The target was a UbiC transcription regulator-associated domain-containing protein.

Target sequence: MRTGEGEGVQSDQRVSIRRRGVQRLAEETWGSGRSIWSSDVGDRVLIVDRIEVGERPAPQWVAEALGLEPGAAVCVRSRRFVLDGKPVQLSTSYLPAELVAGSAITRADSGPGGTYARLAELGHKPVRFREEIRTRMPTAEEAEQLELPSGTPVVHICRTACAGGGRAVEVCEMTLDSASYVLEYEFDA

Starting minibinder sequence: NEEEEEEEEVSEEAIIEILKLIMEIRYKILVEGIDPEEFQDLAQELADLILEKAKGNRKLYQEFEKQLQELFKEFFKKKKEEEEEEQQ

Modelled complex:
């Protein structure tokens, strides 16, 4: 047995996702109109719920990540991903409001290929991504939204998308049910 | 925290529209048969409709989310039953 002798009961309820951290962000995926989830979930049933979209002053860390003046307006997109009826991820994206004004990014349905496809249409195609990955215990709200059993940690990923010339055009926080994921990174040396 | 005062009323027409879609999906699950891709499209349509029509009323929003969750349970129960029948 591995280190957890009492794990057997919990494993029957968990959803397993192989998250392909490099492939999911390739332009071929989102630029063709496909969801960045498409290769990770196969024929399983994925929906997005609890969608909230609005414009707010940027939190300081967001302003710094996006190179904005303190308090500059950002479009904030929050949503929850549910796979086979189980919540597996919470996401909040921040985009400079002026950059995305009038586009589908400011609406609940961002369209085929999502936010990155829309950014490309606006002339701000993401060409470089950085993901910072940490693990921690969930907040009470995260545990409720992800329906986490007691003692289940989360993986927190902060992804910054940059367009040509090095401009950050989106920063996205993701909170993952750690029991549901394998994080895979495969790339050529 | 069981109940909060409602922020918006949801029109009767909106409630009926949501309920009709729930009933349609349930009928497809239980009677016609539905594959995962079709179920995903309809479940997403329902999630979007709930957001559009009930977002301003927390109690109704939560109730409709619960009903969507029940449709997932019904779908996978039905698929498991079908798989067991095929293995005979």
């Amino acid at each position: 047995m591995r280190t957890g002798e009492g794990e057997g009961v919990q494993s029957d309820q968990r959803v397993s996702i192989r998250r392909r951290g490099v492939q999911r962000l390739a332009e071929e995926t989102w630029g063709s109109g496909r969801s960045i989830w498409s290769s990770d979930v196969g024929d399983r049933v994925l929906i997005v719920d609890r969608i909230e979209v609005g414009e707010r002053p940027a939190p300081q860390w967001v302003a710094e990540a996006l190179g904005l003046e303190p308090g500059a307006a950002v479009c904030v997109r929050s949503r929850r991903f549910v796979l086979d009826g189980k919540p597996v991820q919470l996401s909040t994206s921040y985009l400079p409001a002026e950059l995305v004004a009038g586009s589908a990014i400011t609406r609940a349905d961002s369209g085929p290929g999502g936010t990155y496809a829309r950014l490309a249409e606006l002339g701000h195609k993401p060409v470089r991504f950085r993901e910072e990955i940490r693990t921690r215990m969930p907040t009470a709200e995260e545990a409720e939204q992800l329906e986490l059993p007691s003692g289940t940690p989360v993986v927190h990923i902060c992804r910054t998308a940059c367009a040509g010339g090095g401009r950050a055009v989106e920063v996205c926080e993701m909170t993952l049910d750690s029991a549901s994921y394998v994080l895979e990174y495969e790339f050529d040396a | 925290n069981e109940e909060e005062e409602e922020e918006e009323e949801v029109s009767e027409e909106a409630i009926i529209e949501i309920l009709k879609l729930i009933m349609e999906i349930r009928y497809k699950i239980l009677v016609e048969g539905i594959d995962p891709e079709e179920f995903q499209d309809l479940a997403q349509e329902l999630a979007d409709l709930i957001l559009e029509k009930a977002k301003g009323n927390r109690k109704l929003y939560q109730e409709f989310e619960k009903q969507l969750q029940e449709l997932f349970k019904e779908f996978f129960k039905k698929k498991k039953e079908e798989e067991e029948e095929e293995q005979q």

All structures and binding outcomes described here were predicted by computation, and none was measured in an assay.

The first candidate carried Q69K in helix 3 of the binder, where the glutamine had only grazed target G85 and E147. Q69K appeared to improve predicted binding and entered the baseline, the best design so far. The lysine formed a hydrogen bond to the G85 backbone and a salt bridge with E147, so its reach and positive charge probably made use of two partners already nearby.

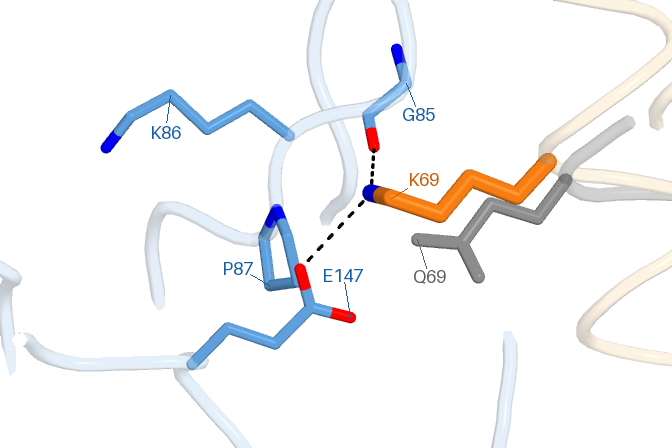
Q69K is shown with target G85, K86, P87 and E147, with the old side chain gray, the new one orange and target residues blue. Only one of the repeated predictions is pictured each time, with dashes for its possible hydrogen bonds; the description keeps to bonds found in a majority of the models.

The next candidate combined Q44M in helix 2 with K69P and F72M in helix 3. Q44 had rested against target I47 and hydrogen-bonded to the V48 backbone, K69 had held G85 and E147, and F72 had covered V45, I47, D84 and G85. For this combination, the model expected binding to fall steeply. The binder could not be placed reliably. Lost contacts or a helix-disrupting proline could each have been responsible.

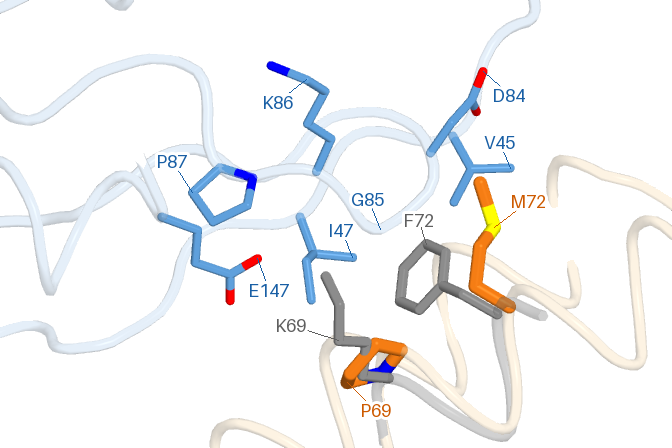
F72M and K69P are overlaid on the baseline pose near target V45, I47, D84, G85 and E147.

Q40L, F75K and F76I came together. In helix 2, Q40 had touched target V45 and L46 and hydrogen-bonded to the L46 backbone; in helix 3, F75 had brushed V45, and F76 had met V45 and D84. The predicted consequence was much worse binding. No dependable complex emerged, and the loss could not be assigned to any one mutation.

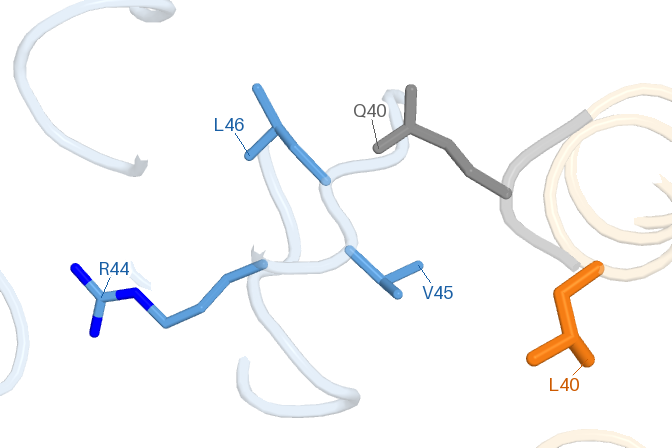
Q40L is superimposed on the baseline pose beside target R44, V45 and L46.

A43L, A47Y and L51Y enlarged three side chains along helix 2. Both alanines had lightly touched target I47, A47 also skimming V48 and D49, while L51 had leaned on target I51. With these mutations, the modelled association seemed to hold, and the baseline was kept. The binder shifted: Y47 lay against target I47, D49 and V82, and Y51 met R50 and hydrogen-bonded to E52. Binder K55 and Y61 gained polar contacts, but Q40 lost its packing against L46 and F72 against I47, so gains and losses may have cancelled.

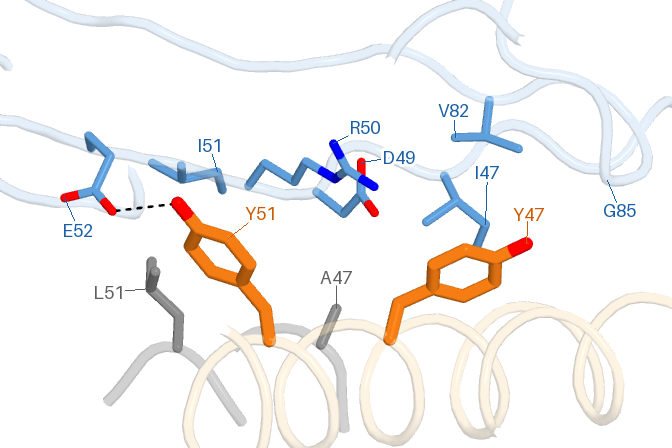
A47Y and L51Y appear with target I47, D49, R50, E52 and V82.

F72I alone replaced the helix 3 ring that had spanned target V45, I47, D84 and G85. As a variant of the baseline, it was predicted to be a far weaker binder. Isoleucine reached only D84 and G85. Although binder F75 settled against V45, Q44 lost contact with I47 and K69 lost its backbone hydrogen bond. Hydrophobicity alone was apparently insufficient without the breadth of the ring.

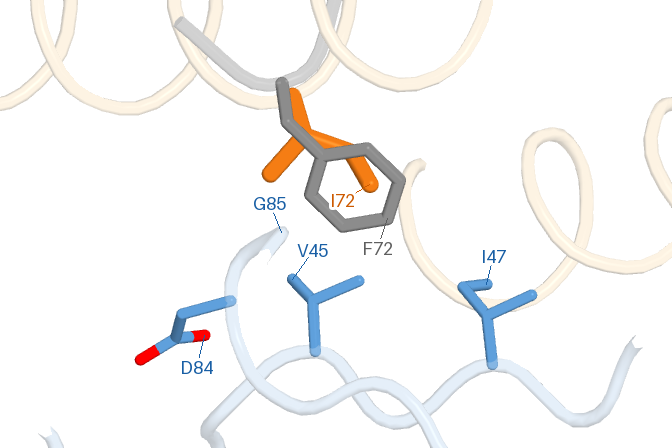
F72I is shown among target V45, I47, D84 and G85.

Q40W put a large aromatic group where glutamine had met target V45 and bonded to the L46 backbone. Its computed effect on binding was strongly unfavorable. The model found no trustworthy arrangement, perhaps because the indole was too bulky or could not reproduce the hydrogen bond of the amide.

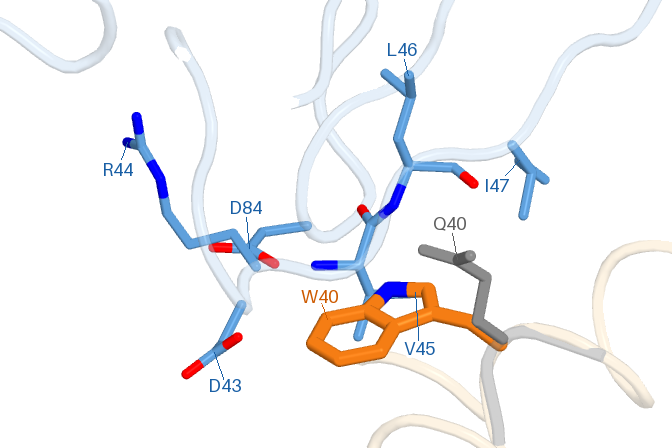
Q40W is overlaid on the baseline pose near target R44, V45, L46 and I47.

K69H exchanged the lysine that had linked helix 3 to target G85 and E147. It appeared to impair predicted binding severely. Histidine kept no lasting contact with the target. Being shorter and mostly uncharged at neutral pH, it probably offered neither the reach nor the charge for the salt bridge.

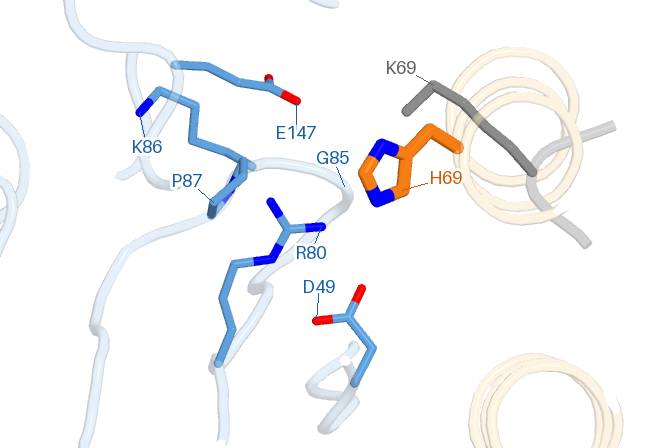
K69H appears with target D49, R80, G85 and E147.

A43M, Q44M and D48V made helix 2 more hydrophobic. A43 had grazed target I47, Q44 had engaged I47 and the V48 backbone, and D48 had skimmed target V48 and I51. For this candidate, the model expected binding to drop sharply. Its position on the target was uncertain. Removal of the Q44 amide was one plausible cause, though this candidate did not isolate it.

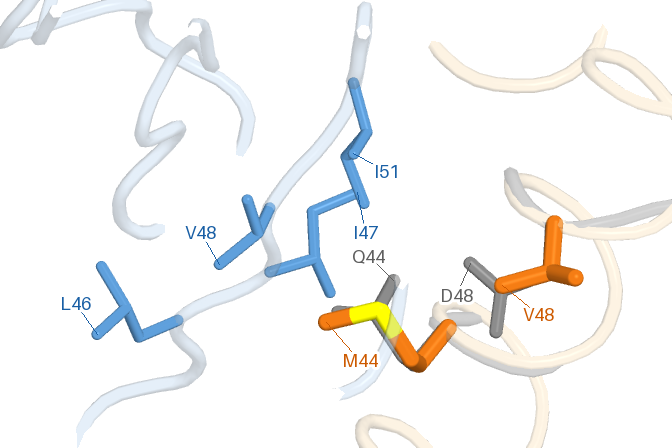
Q44M and D48V are superimposed on the baseline pose beside target L46, I47, V48 and I51.

Q40M substituted a flexible side chain of similar size for the glutamine beside target V45 and L46. The consequence, as computed, was far poorer binding. No reliable pose was found. Since methionine failed as tryptophan had, the missing amide explained the results better than excess bulk, a reading also consistent with the candidate containing Q40L.

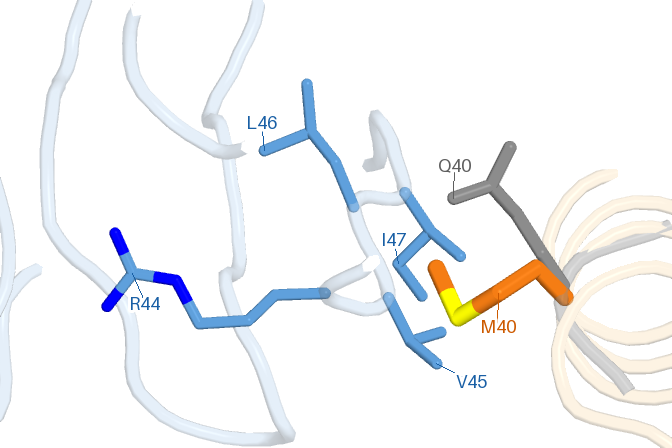
Q40M is laid over the baseline pose with target R44, V45, L46 and I47.

Q44M was then tested alone, at the position that had contacted target I47 and the V48 backbone. With Q44M, the predicted association seemed to deteriorate greatly. The complex became poorly defined, probably because methionine could not replace the backbone hydrogen bond. This mutation was enough to account for both earlier candidates that contained it, leaving their other mutations unjudged.

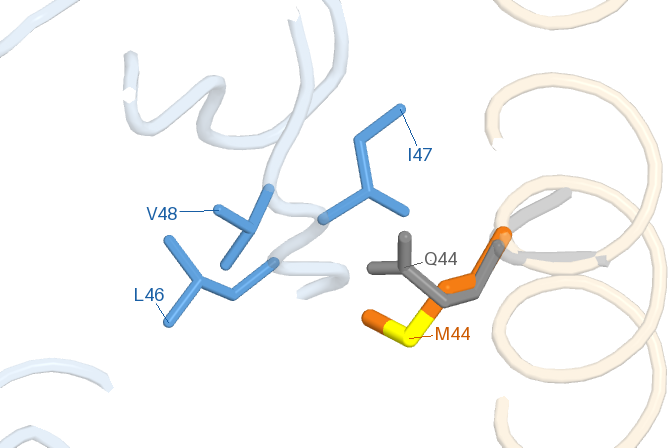
Q44M is overlaid on the baseline pose next to target L46, I47 and V48.

F39R, Q44L and L51I altered helix 2, where F39 had lain against target V45, Q44 against I47 and V48, and L51 against target I51. Relative to the baseline, this variant was modelled as a much weaker binder. It had no convincing placement. Leucine also lacked the Q44 amide, although putting a charge beside the nonpolar V45 might have contributed.

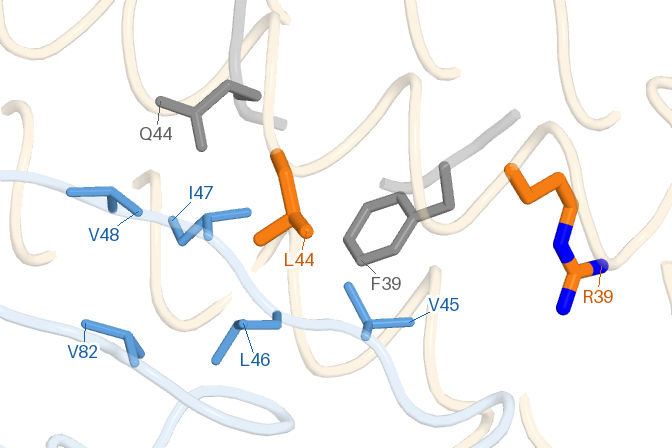
Q44L and F39R are superimposed on the baseline pose near target V45, L46, I47 and V48.

Another candidate joined D48E in helix 2 to E65P and F76L in helix 3. D48 had lightly touched target V48 and I51, E65 had formed a salt bridge with R50 while lying near the like-charged D49, and F76 had met V45 and D84. The predicted effect on binding was highly unfavorable. No contacts could be read with confidence. Proline was a reasonable suspect, since it removed a charge and could distort the helix.

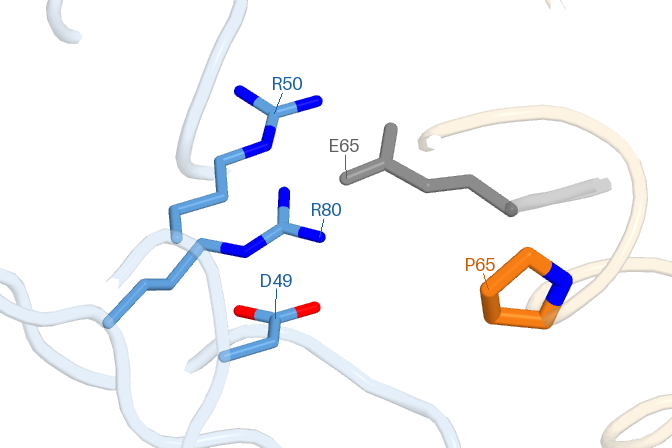
E65P is laid over the baseline pose beside target D49, R50 and R80.

E65L placed a neutral, helix-compatible residue where glutamate had sat near target D49 and R50. It appeared to impair computed binding greatly. Leucine made only glancing contact with either residue. The salt bridge to R50 was probably worth more than any relief from repulsion by D49, and its loss could also have mattered with proline.

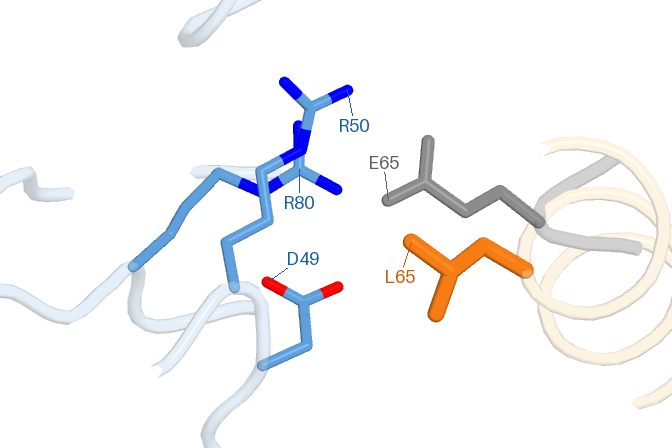
E65L is shown with target D49, R50 and R80.

P36R and L51N in helix 2 were combined with F76L in helix 3. P36 had brushed target D43 and V45, L51 had rested on target I51, and F76 had touched V45 and D84. For these mutations, the model expected binding to rise, and all three joined Q69K in the baseline. R36 lay against the acidic D43, N51 hydrogen-bonded to the I51 backbone, and L76 retained contact with D84. Binder K55 also gained a bond to that backbone and Y61 settled against R50, while Q40 lost its packing against L46. The added backbone bonds may have secured helix 2, but no single mutation could be credited.

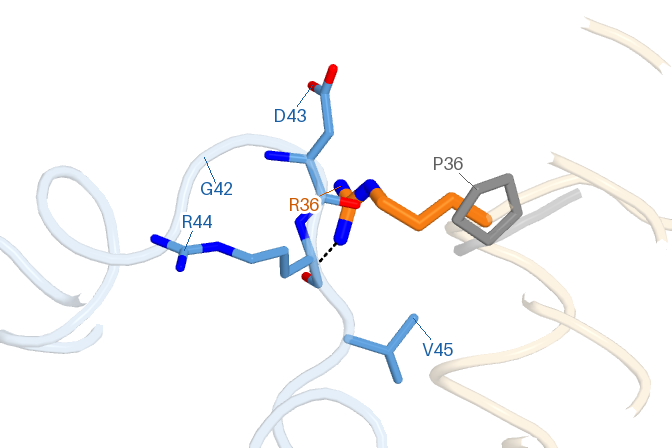
P36R appears beside target G42, D43, R44 and V45.

R36Q, Q44R and K55R followed. R36 had touched target D43, Q44 had held I47 and V48, and the loop residue K55 had bonded to the I51 backbone and contacted E52. Their predicted consequence was a large loss of binding. In a shifted pose, Q36 hydrogen-bonded to the backbones of D43 and R44, but R44 of the binder scarcely reached I47 and V48, R55 approached the like-charged target R50, and N51 lost its backbone bond. The new bonds apparently could not compensate for these disruptions.

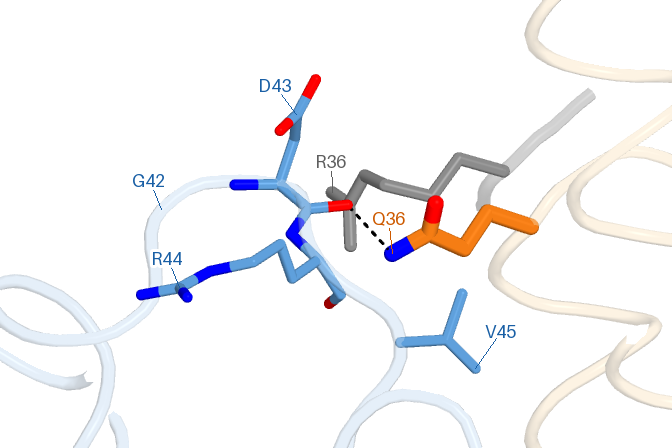
R36Q is shown beside target G42, D43, R44 and V45.

E7N changed a binder loop residue that had made no persistent contact with the target. With E7N, the modelled association seemed to hold, and the mutation was not carried forward. Asparagine likewise found no steady partner, which probably explained the indifference.

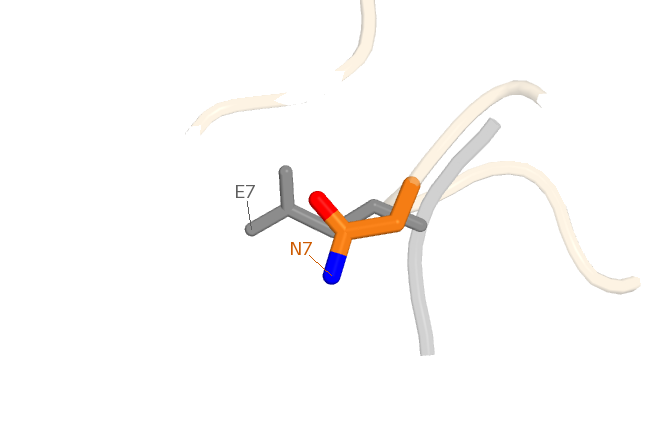
E7N is shown in the binder, with no target residue near enough to draw.

L76Y introduced a phenolic ring where leucine in helix 3 had rested against target D84. As a variant of the baseline, it was predicted to be a weaker binder. Tyrosine kept that contact and added a hydrogen bond to D84, so the contacts did not explain the decline.

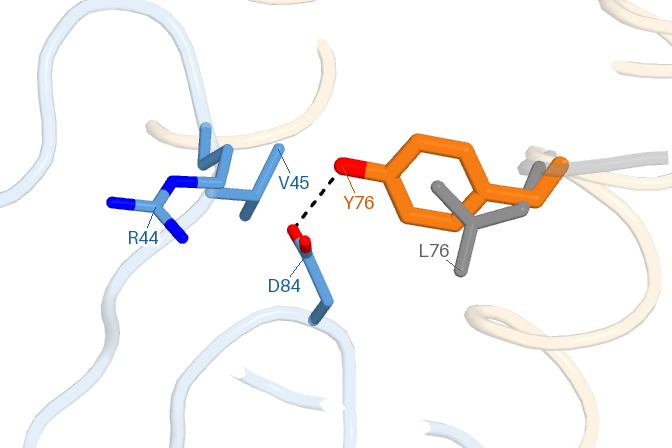
L76Y appears with target R44, V45 and D84.

The best design overall carried P36R, L51N, Q69K and F76L. It had a confidently modelled interface and was predicted to bind far better than the starting design.

Final sequence: NEEEEEEEEVSEEAIIEILKLIMEIRYKILVEGIDREEFQDLAQELADLINEKAKGNRKLYQEFEKQLKELFKEFLKKKKEEEEEEQQ

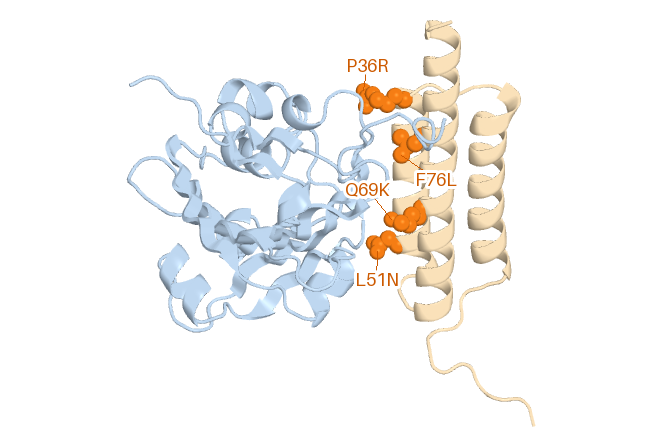
The whole final complex is shown with the target pale blue, the binder pale orange and the side chains that differ from the start as orange spheres.

Taken together, the predictions favored a binder that combined hydrogen bonds to the target backbone from L46 to I51 with nonpolar contact at V45 and I47. On helix 2, this meant glutamine at binder positions 40 and 44, where even the similarly sized methinine was strongly disfavored. Q44 kept its bond to V48 in the final model, whereas Q40 was seen mainly against V45, leaving the role of its amide less certain. R36, N51 and L76 were favored as a group, with N51 and K55 both bonding to the backbone of target I51.

On helix 3, the predictions favored a broad phenylalanine ring at 72 across target V45, I47, D84 and G85, a long positive lysine at 69 for G85 and E147, and a negative glutamate at 65, which paired with R50 and R80 in the final model. They argued against replacing either glutamine with a hydrophobic residue, trading the ring at 72 for isoleucine, removing the charge at 65 or 69, or putting tyrosine at 76. Extra bulk at positions 43, 47 and 51 together added contacts but brought no predicted gain in binding.